# A minibinder for Riemerella anatipestifer endoribonuclease VapD 1

The binder covers a surface of endoribonuclease VapD 1 made of β-strands with exposed backbone edges, flanked by nonpolar side chains from neighboring helices. The 72-residue starting design lays its own strand between two target strands, hydrogen-bonding to both.

Target sequence: MVISDLEKYYGKPYNNAYYEISNILQEFGFFRTQGSVYLNNNSDMANLMEAIQTLSEVEWFANSVRDIRGFRVEDWSNFTKLVKRKATN

Starting binder: SSELEELMRNTVFIFIFLKDDEAGYKELFGEPDPDEFDDEVDRKIREIPIEFLKEQLAEERRRREAAEAFSQ

This is the structural model for those sequences.
């Protein structure tokens, strides 16, 4: 059987599920990039937590999510290319 | 600081992976490695927004140049 938890609780294909997540997250300023990724270029952690709480209240989402992670981009990055680029300039 | 560094300071990233979405995983990370640990996956996830922000800056630059050429 290829029936997933998403199909059980949501009843629609995966592409529609990510689209509905995108619609919810747009209310908090997040936009969907490629795949399972959502960004907000002007957010704080309080806004992130409100977005997460709103998603957790959606029953089909809470039963269908496998992994959800959020963070500020500045807190983790590989700056090797940037440092080397500045040195050559 | 650079435009990239400013965008990174103000950007919050959300990664959402639904159950049984193996195709979505392969699209982002390639074939799954059963020996891969969660912290290695977390590192891969955190690198995605940097590449996107670089592309966003390049796209904004292209739009600005096109608008100036059209207006001139």
């Amino acid at each position: 059987m290829v029936i997933s938890d998403l199909e059980k609780y949501y009843g629609k294909p995966y592409n529609n599920a990510y689209y509905e997540i995108s619609n919810i997250l747009q209310e908090f300023g997040f936009f969907r990039t490629q795949g399972s990724v959502y960004l907000n270029n002007n957010s704080d952690m309080a806004n992130l937590m409100e977005a997460i709480q709103t998603l957790s209240e959606v029953e089909w989402f809470a039963n269908s999510v496998r992994d959800i992670r959020g963070f500020r981009v500045e807190d983790w990055s590989n700056f090797t290319k940037l440092v080397k680029r500045k040195a050559t300039n | 600081s650079s435009e990239l560094e400013e965008l990174m300071r103000n950007t919050v990233f959300i990664f959402i992976f639904l159950k049984d979405d193996e195709a979505g995983y392969k699209e982002l990370f390639g074939e799954p490695d059963p020996d891969e640990f969660d912290d290695e996956v977390d590192r891969k996830i955190r690198e995605i927004p940097i590449e996107f922000l670089k592309e966003q800056l390049a796209e904004e630059r292209r739009r600005r140049e096109a608008a100036e050429a059209f207006s001139q």

Every structure and binding effect described here is a computational prediction, not a measurement. Each variant is built on and compared with the current lead, initially the starting design. Replacements are always in the binder.

## Arginine 46 to leucine

Arg46, in the binder's third helix, rests against target Trp76. With leucine, the predicted binding outlook is neutral, and the lead stays. Leu46 meets target Phe71 and Val73 instead, apparently an even trade of nonpolar contacts.

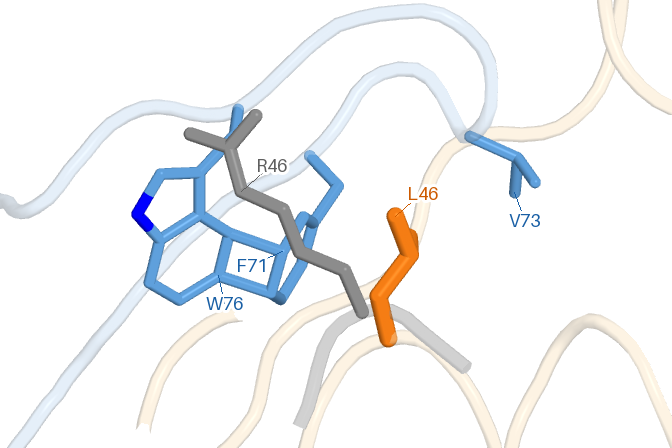
Arginine 46 (gray, old) to leucine (orange, new), with target Phe71, Val73 and Trp76 in blue. Here and below, any dashes link polar atoms that lie close in one sampled model; only those that persist from model to model count as bonds in the text.

## Phenylalanine 17 to aspartate

Phe17, in the binder's strand, pairs its backbone with target Arg66 and Asp67 and leans on the latter. Aspartate may leave the binder about equally potent, the prediction suggests, and is not adopted. It adds a salt bridge to target Arg66 and preserves the pairing, which may matter more than the ring.

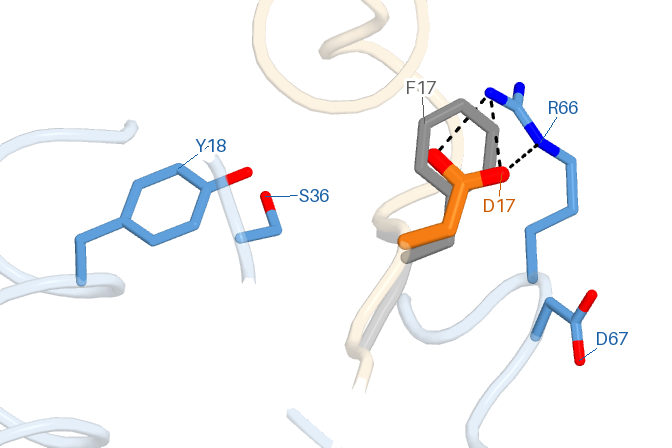
Phenylalanine 17 to aspartate, with target Arg66 and Asp67.

## Methionine 8 to lysine and glycine 24 to histidine

Met8, in the first helix, touches target Val73; Gly24, in the second, has no stable contact. The replacements make the modelled interaction neither stronger nor weaker, so both are dropped. Lys8 forms backbone hydrogen bonds with target Val73 and Glu74, and His24 reaches target Tyr18. Losing the bond from binder Ile16 to the target's Ser36 side chain may offset these gains.

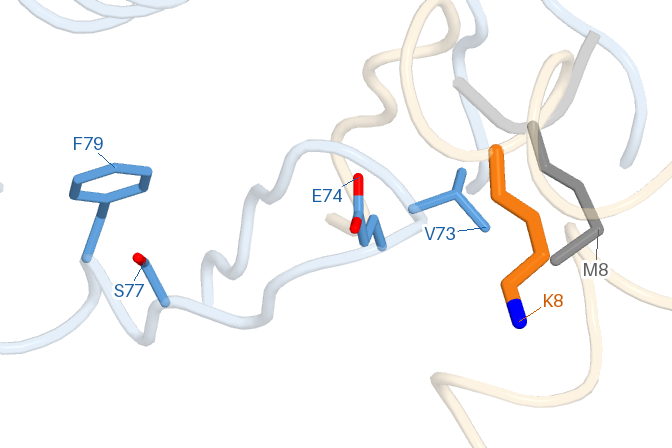
Methionine 8 to lysine, with target Val73 and Glu74.

## Phenylalanine 15 to tyrosine and isoleucine 16 to leucine

Both strand residues bond to the target backbone. Phe15 lies against target Val37, and Ile16 nestles among target Ile21, Tyr38, Phe61 and Ile68. The variant is predicted to bind worse and is discarded. Its placement is too uncertain to show contacts. Leucine lacks isoleucine's strand-favoring β-branch, a possible cause, but the replacements are not separated here.

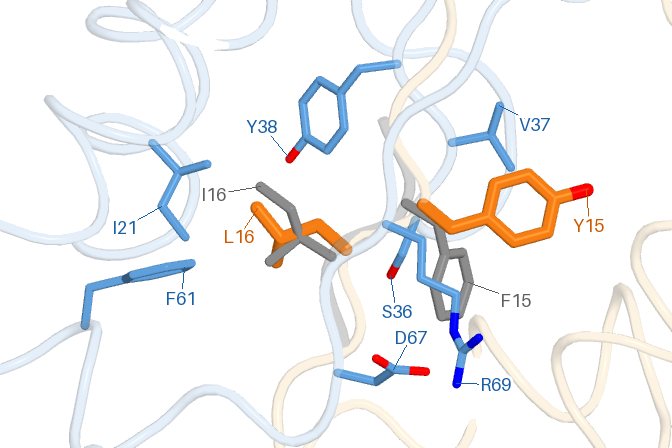
Phenylalanine 15 to tyrosine and isoleucine 16 to leucine, with target Ile21, Val37 and Tyr38.

## Phenylalanine 17 to asparagine and lysine 19 to valine

Phe17 pairs with target Arg66 and Asp67. Lys19, in the following loop, forms a salt bridge with target Asp5 and hydrogen bonds with target Tyr14, Asn63 and Ser64. With both replacements included, the binder is expected to underperform the current lead, which stands. No reliable bound structure emerges. Valine cannot supply lysine's polar side-chain contacts, though either replacement could be responsible.

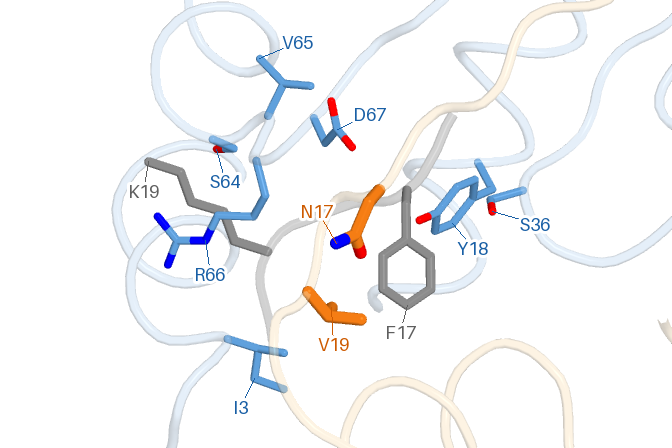
Phenylalanine 17 to asparagine and lysine 19 to valine, with target Ser64, Arg66 and Asp67.

## Phenylalanine 17 to threonine and arginine 43 to tyrosine

Phe17 leans on target Asp67, while Arg43, in the third helix, has no consistent partner. The result is a predicted affinity loss, and neither is kept. The binder cannot be placed with confidence, so contacts offer no explanation.

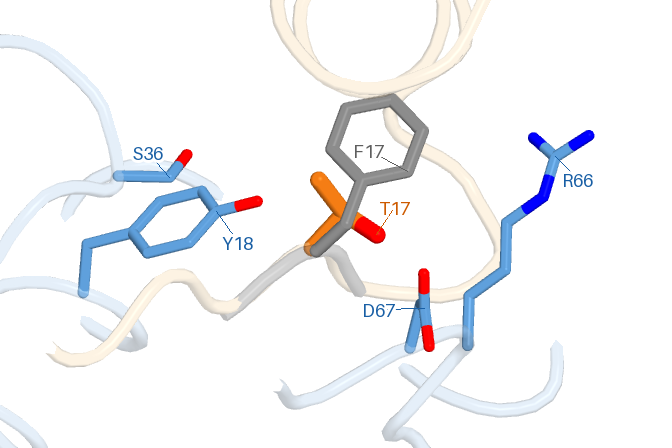
Phenylalanine 17 to threonine, with target Arg66 and Asp67.

## Arginine 46 to asparagine and isoleucine 50 to threonine

Arg46 touches target Trp76; Ile50, a helical turn away, makes no lasting contact. The computed binding outlook is negative, and the lead is unchanged. The bound arrangement is uncertain, but both new residues favor helices less than the old ones and might destabilize the third helix.

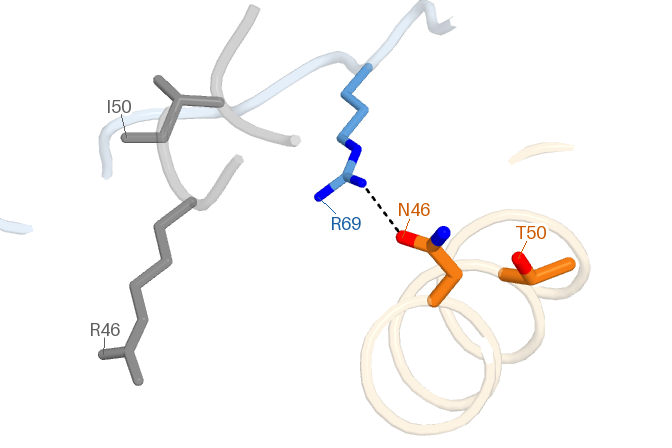
Arginine 46 to asparagine and isoleucine 50 to threonine, with target Arg69 and the old binder overlaid on the new pose.

## Aspartate 42 to isoleucine and arginine 46 to lysine

In the third helix, Asp42 forms a salt bridge with target Arg69, and Arg46 meets target Trp76. The pair is predicted to leave binding about as potent as before and is not carried forward. Both new residues reach target Phe71, and Lys46 still touches target Trp76, so nonpolar contact may compensate for the lost bridge.

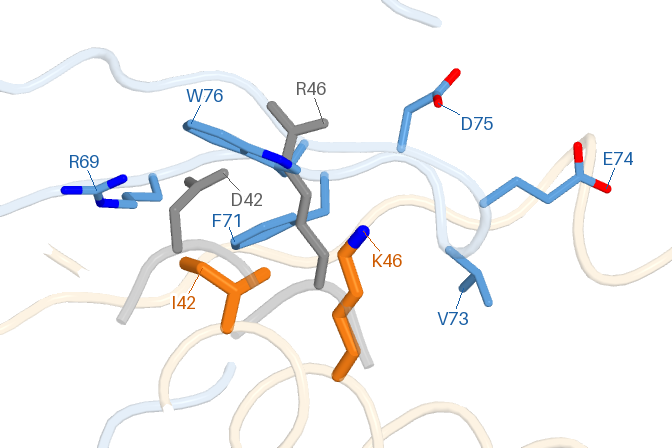
Aspartate 42 to isoleucine and arginine 46 to lysine, with target Arg69, Phe71 and Trp76 and the old binder overlaid on the new pose.

## Lysine 19 to proline and proline 49 to valine

Lys19 makes polar contacts with target Asp5, Tyr14, Asn63 and Ser64; Pro49, in the third helix, has no regular partner. Relative to the current lead, the modelled interaction is stronger, and this variant takes over. Pro19 retains only packing against target Ser64 and Arg66, while Val49 reaches target Leu39 and Val73. Valine plausibly adds hydrophobic contact and steadies the helix, although this variant alone cannot assign credit.

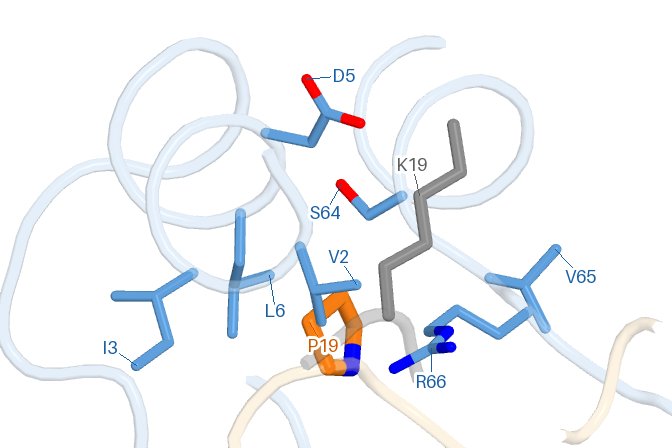
Lysine 19 to proline, with target Asp5, Ser64 and Arg66.

## Proline 19 to lysine

Pro19 sits against target Ser64 and Arg66. Restoring lysine is predicted to make the binder bind better, giving a new lead. Lys19 again hydrogen-bonds to the backbone of target Asn63 and Ser64, probably helped by donor groups that proline lacks. The lead now differs from the start only by Val49, which isolates that replacement as favorable.

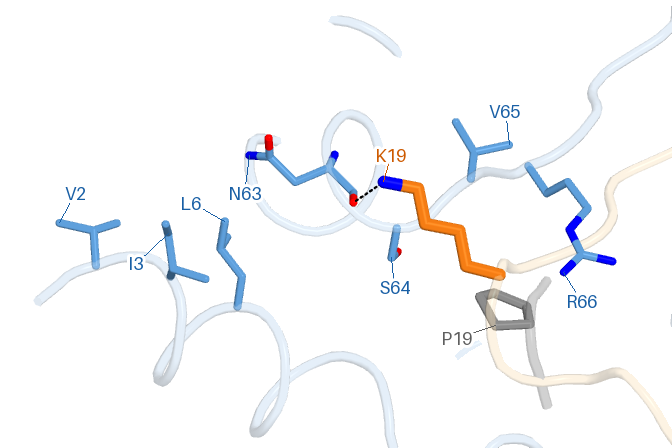
Proline 19 to lysine, with target Asn63, Ser64 and Arg66.

## Valine 12 to tryptophan

Val12 begins the strand, pairing with target Asn40 and touching target Phe30, Ser43, Asp44 and Arg72. As long as it carries tryptophan here, the binder is expected to trail the current lead, so valine stays. Trp12 adds contacts with target Met45, Leu48 and Phe71, but binder Asn10 loses its backbone bond to target Asn42. The bulky ring may distort the local fit.

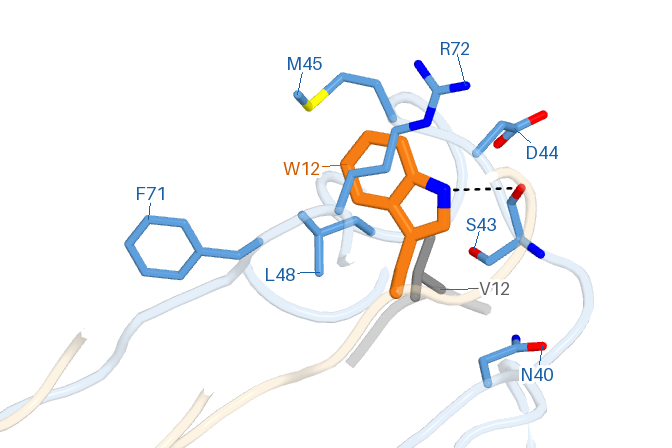
Valine 12 to tryptophan, with target Asn40, Met45, Leu48 and Phe71.

## Glycine 24 to histidine and isoleucine 45 to leucine

Gly24 has no persistent contact, and Ile45, in the third helix, grazes target Arg69. Predicted affinity is at parity, and neither is retained. His24 hydrogen-bonds to target Ser36, while Leu45 remains peripheral. Binder Asp21 loses packing against target Tyr14 and Tyr18, perhaps cancelling the gain.

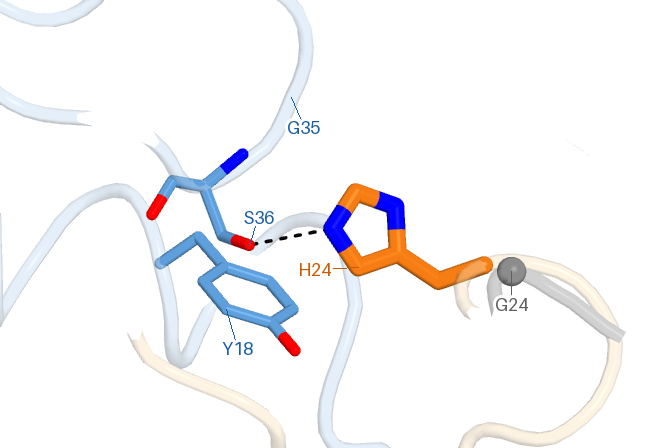
Glycine 24 to histidine, with target Tyr18, Gly35 and Ser36.

## Phenylalanine 15 to tyrosine

In the current lead, Phe15 touches target Ser36 and Arg69 and pairs with the latter's backbone. The predicted outlook for tyrosine is neutral, leaving the lead in place. Tyr15 keeps both interactions with target Arg69, and its hydroxyl finds no evident partner.

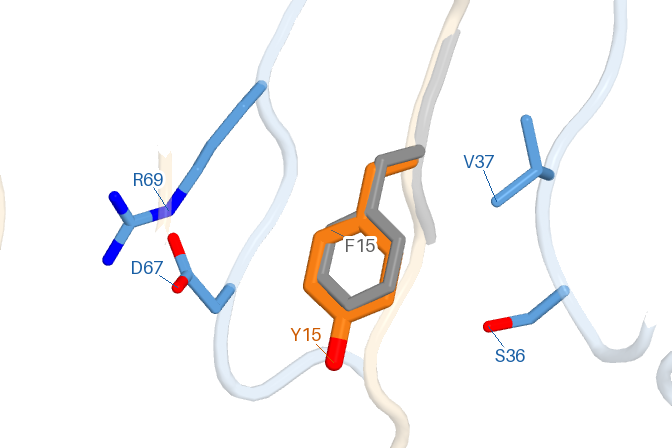
Phenylalanine 15 to tyrosine, with target Ser36 and Arg69.

## Aspartate 38 to glutamate

Asp38, in a binder loop, holds target Arg69 through a salt bridge and a backbone hydrogen bond. Glutamate is modelled as about equally potent and is not adopted. The hydrogen bond goes but the bridge survives, suggesting that either acid serves.

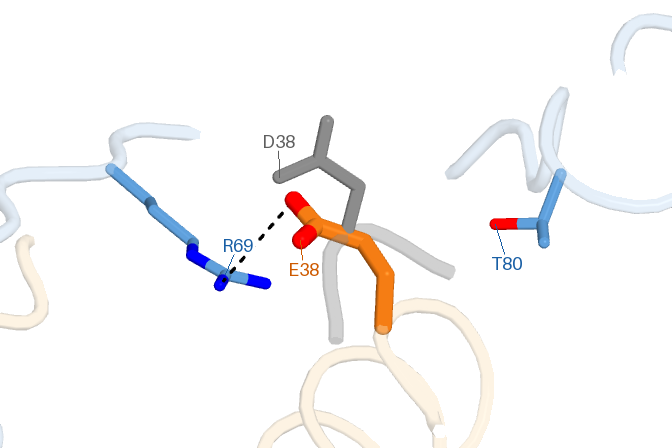
Aspartate 38 to glutamate, with target Arg69 and Thr80.

## Arginine 46 to tryptophan

Arg46 lies against target Trp76 and Ser77. Tryptophan makes the computed interaction neither stronger nor weaker, so arginine remains. Trp46 keeps both contacts and hydrogen-bonds to the backbone of target Val73. As with leucine and lysine, a sizeable nonpolar portion may be enough here.

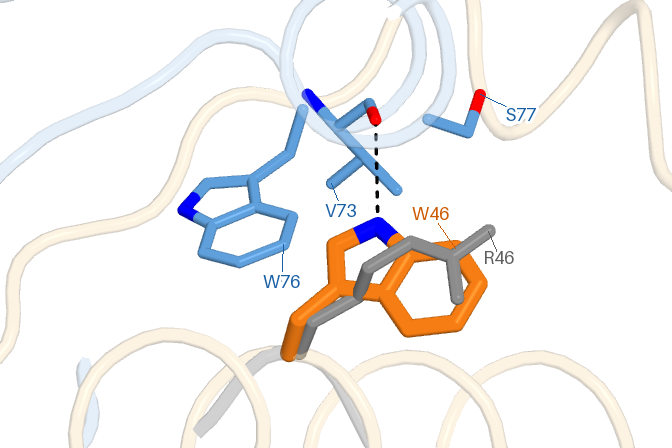
Arginine 46 to tryptophan, with target Val73, Trp76 and Ser77.

## Phenylalanine 15 to tyrosine and aspartate 20 to glycine

Phe15 contacts target Ser36 and Arg69, while loop residue Asp20 only brushes target Tyr10 and Tyr14. Together the replacements are predicted to improve binding, and both enter the lead. Tyr15 rests on target Val37 and keeps its backbone pairing; the Gly20 backbone hydrogen-bonds to target Tyr14. Since tyrosine alone is neutral, glycine appears to make the difference, perhaps by letting the loop settle, though it may need Tyr15 to do so.

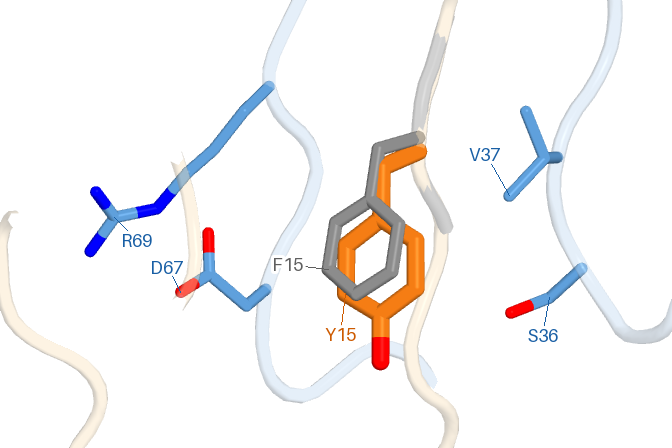
Phenylalanine 15 to tyrosine, with target Val37 and Arg69.

## The final design

The best design carries phenylalanine 15 to tyrosine, aspartate 20 to glycine and proline 49 to valine. It is predicted to bind far better than the start, with moderate confidence in the modelled interface.

Final binder: SSELEELMRNTVFIYIFLKGDEAGYKELFGEPDPDEFDDEVDRKIREIVIEFLKEQLAEERRRREAAEAFSQ

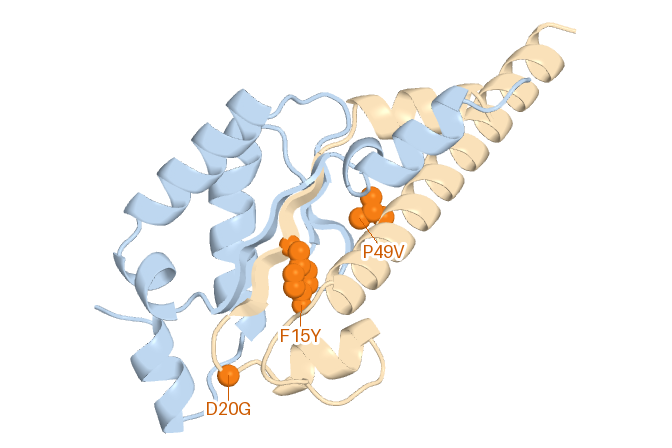
The final complex, with the target pale blue, the binder pale orange and side chains that differ from the start as orange spheres.

## What this target wants

The predictions favor a binder strand, residues 12 to 18, paired with target Ser36, Tyr38 and Asn40 on one side and Arg66, Asp67, Arg69 and Phe71 on the other. Aliphatic side chains at binder positions 12, 14, 16 and 18 cover the hydrophobic surface running from target Phe30 and Leu48 to Ile21 and Phe61. Aromatics alternate with them, with phenylalanine or tyrosine suiting position 15, although position 17 also accepts aspartate.

Beyond the strand, the predictions favor lysine at 19 for hydrogen bonding, glycine at 20 alongside Tyr15, and valine at 49 against target Leu39. Position 46 accepts several large side chains without clear gain.

They disfavor proline at 19 or 49 and tryptophan at 12. Four pairs also fare worse, with no single member shown to be the cause: Tyr15 with Leu16, Asn17 with Val19, Thr17 with Tyr43, and Asn46 with Thr50. Added contacts alone do not reliably raise predicted affinity, especially when existing backbone bonds are lost.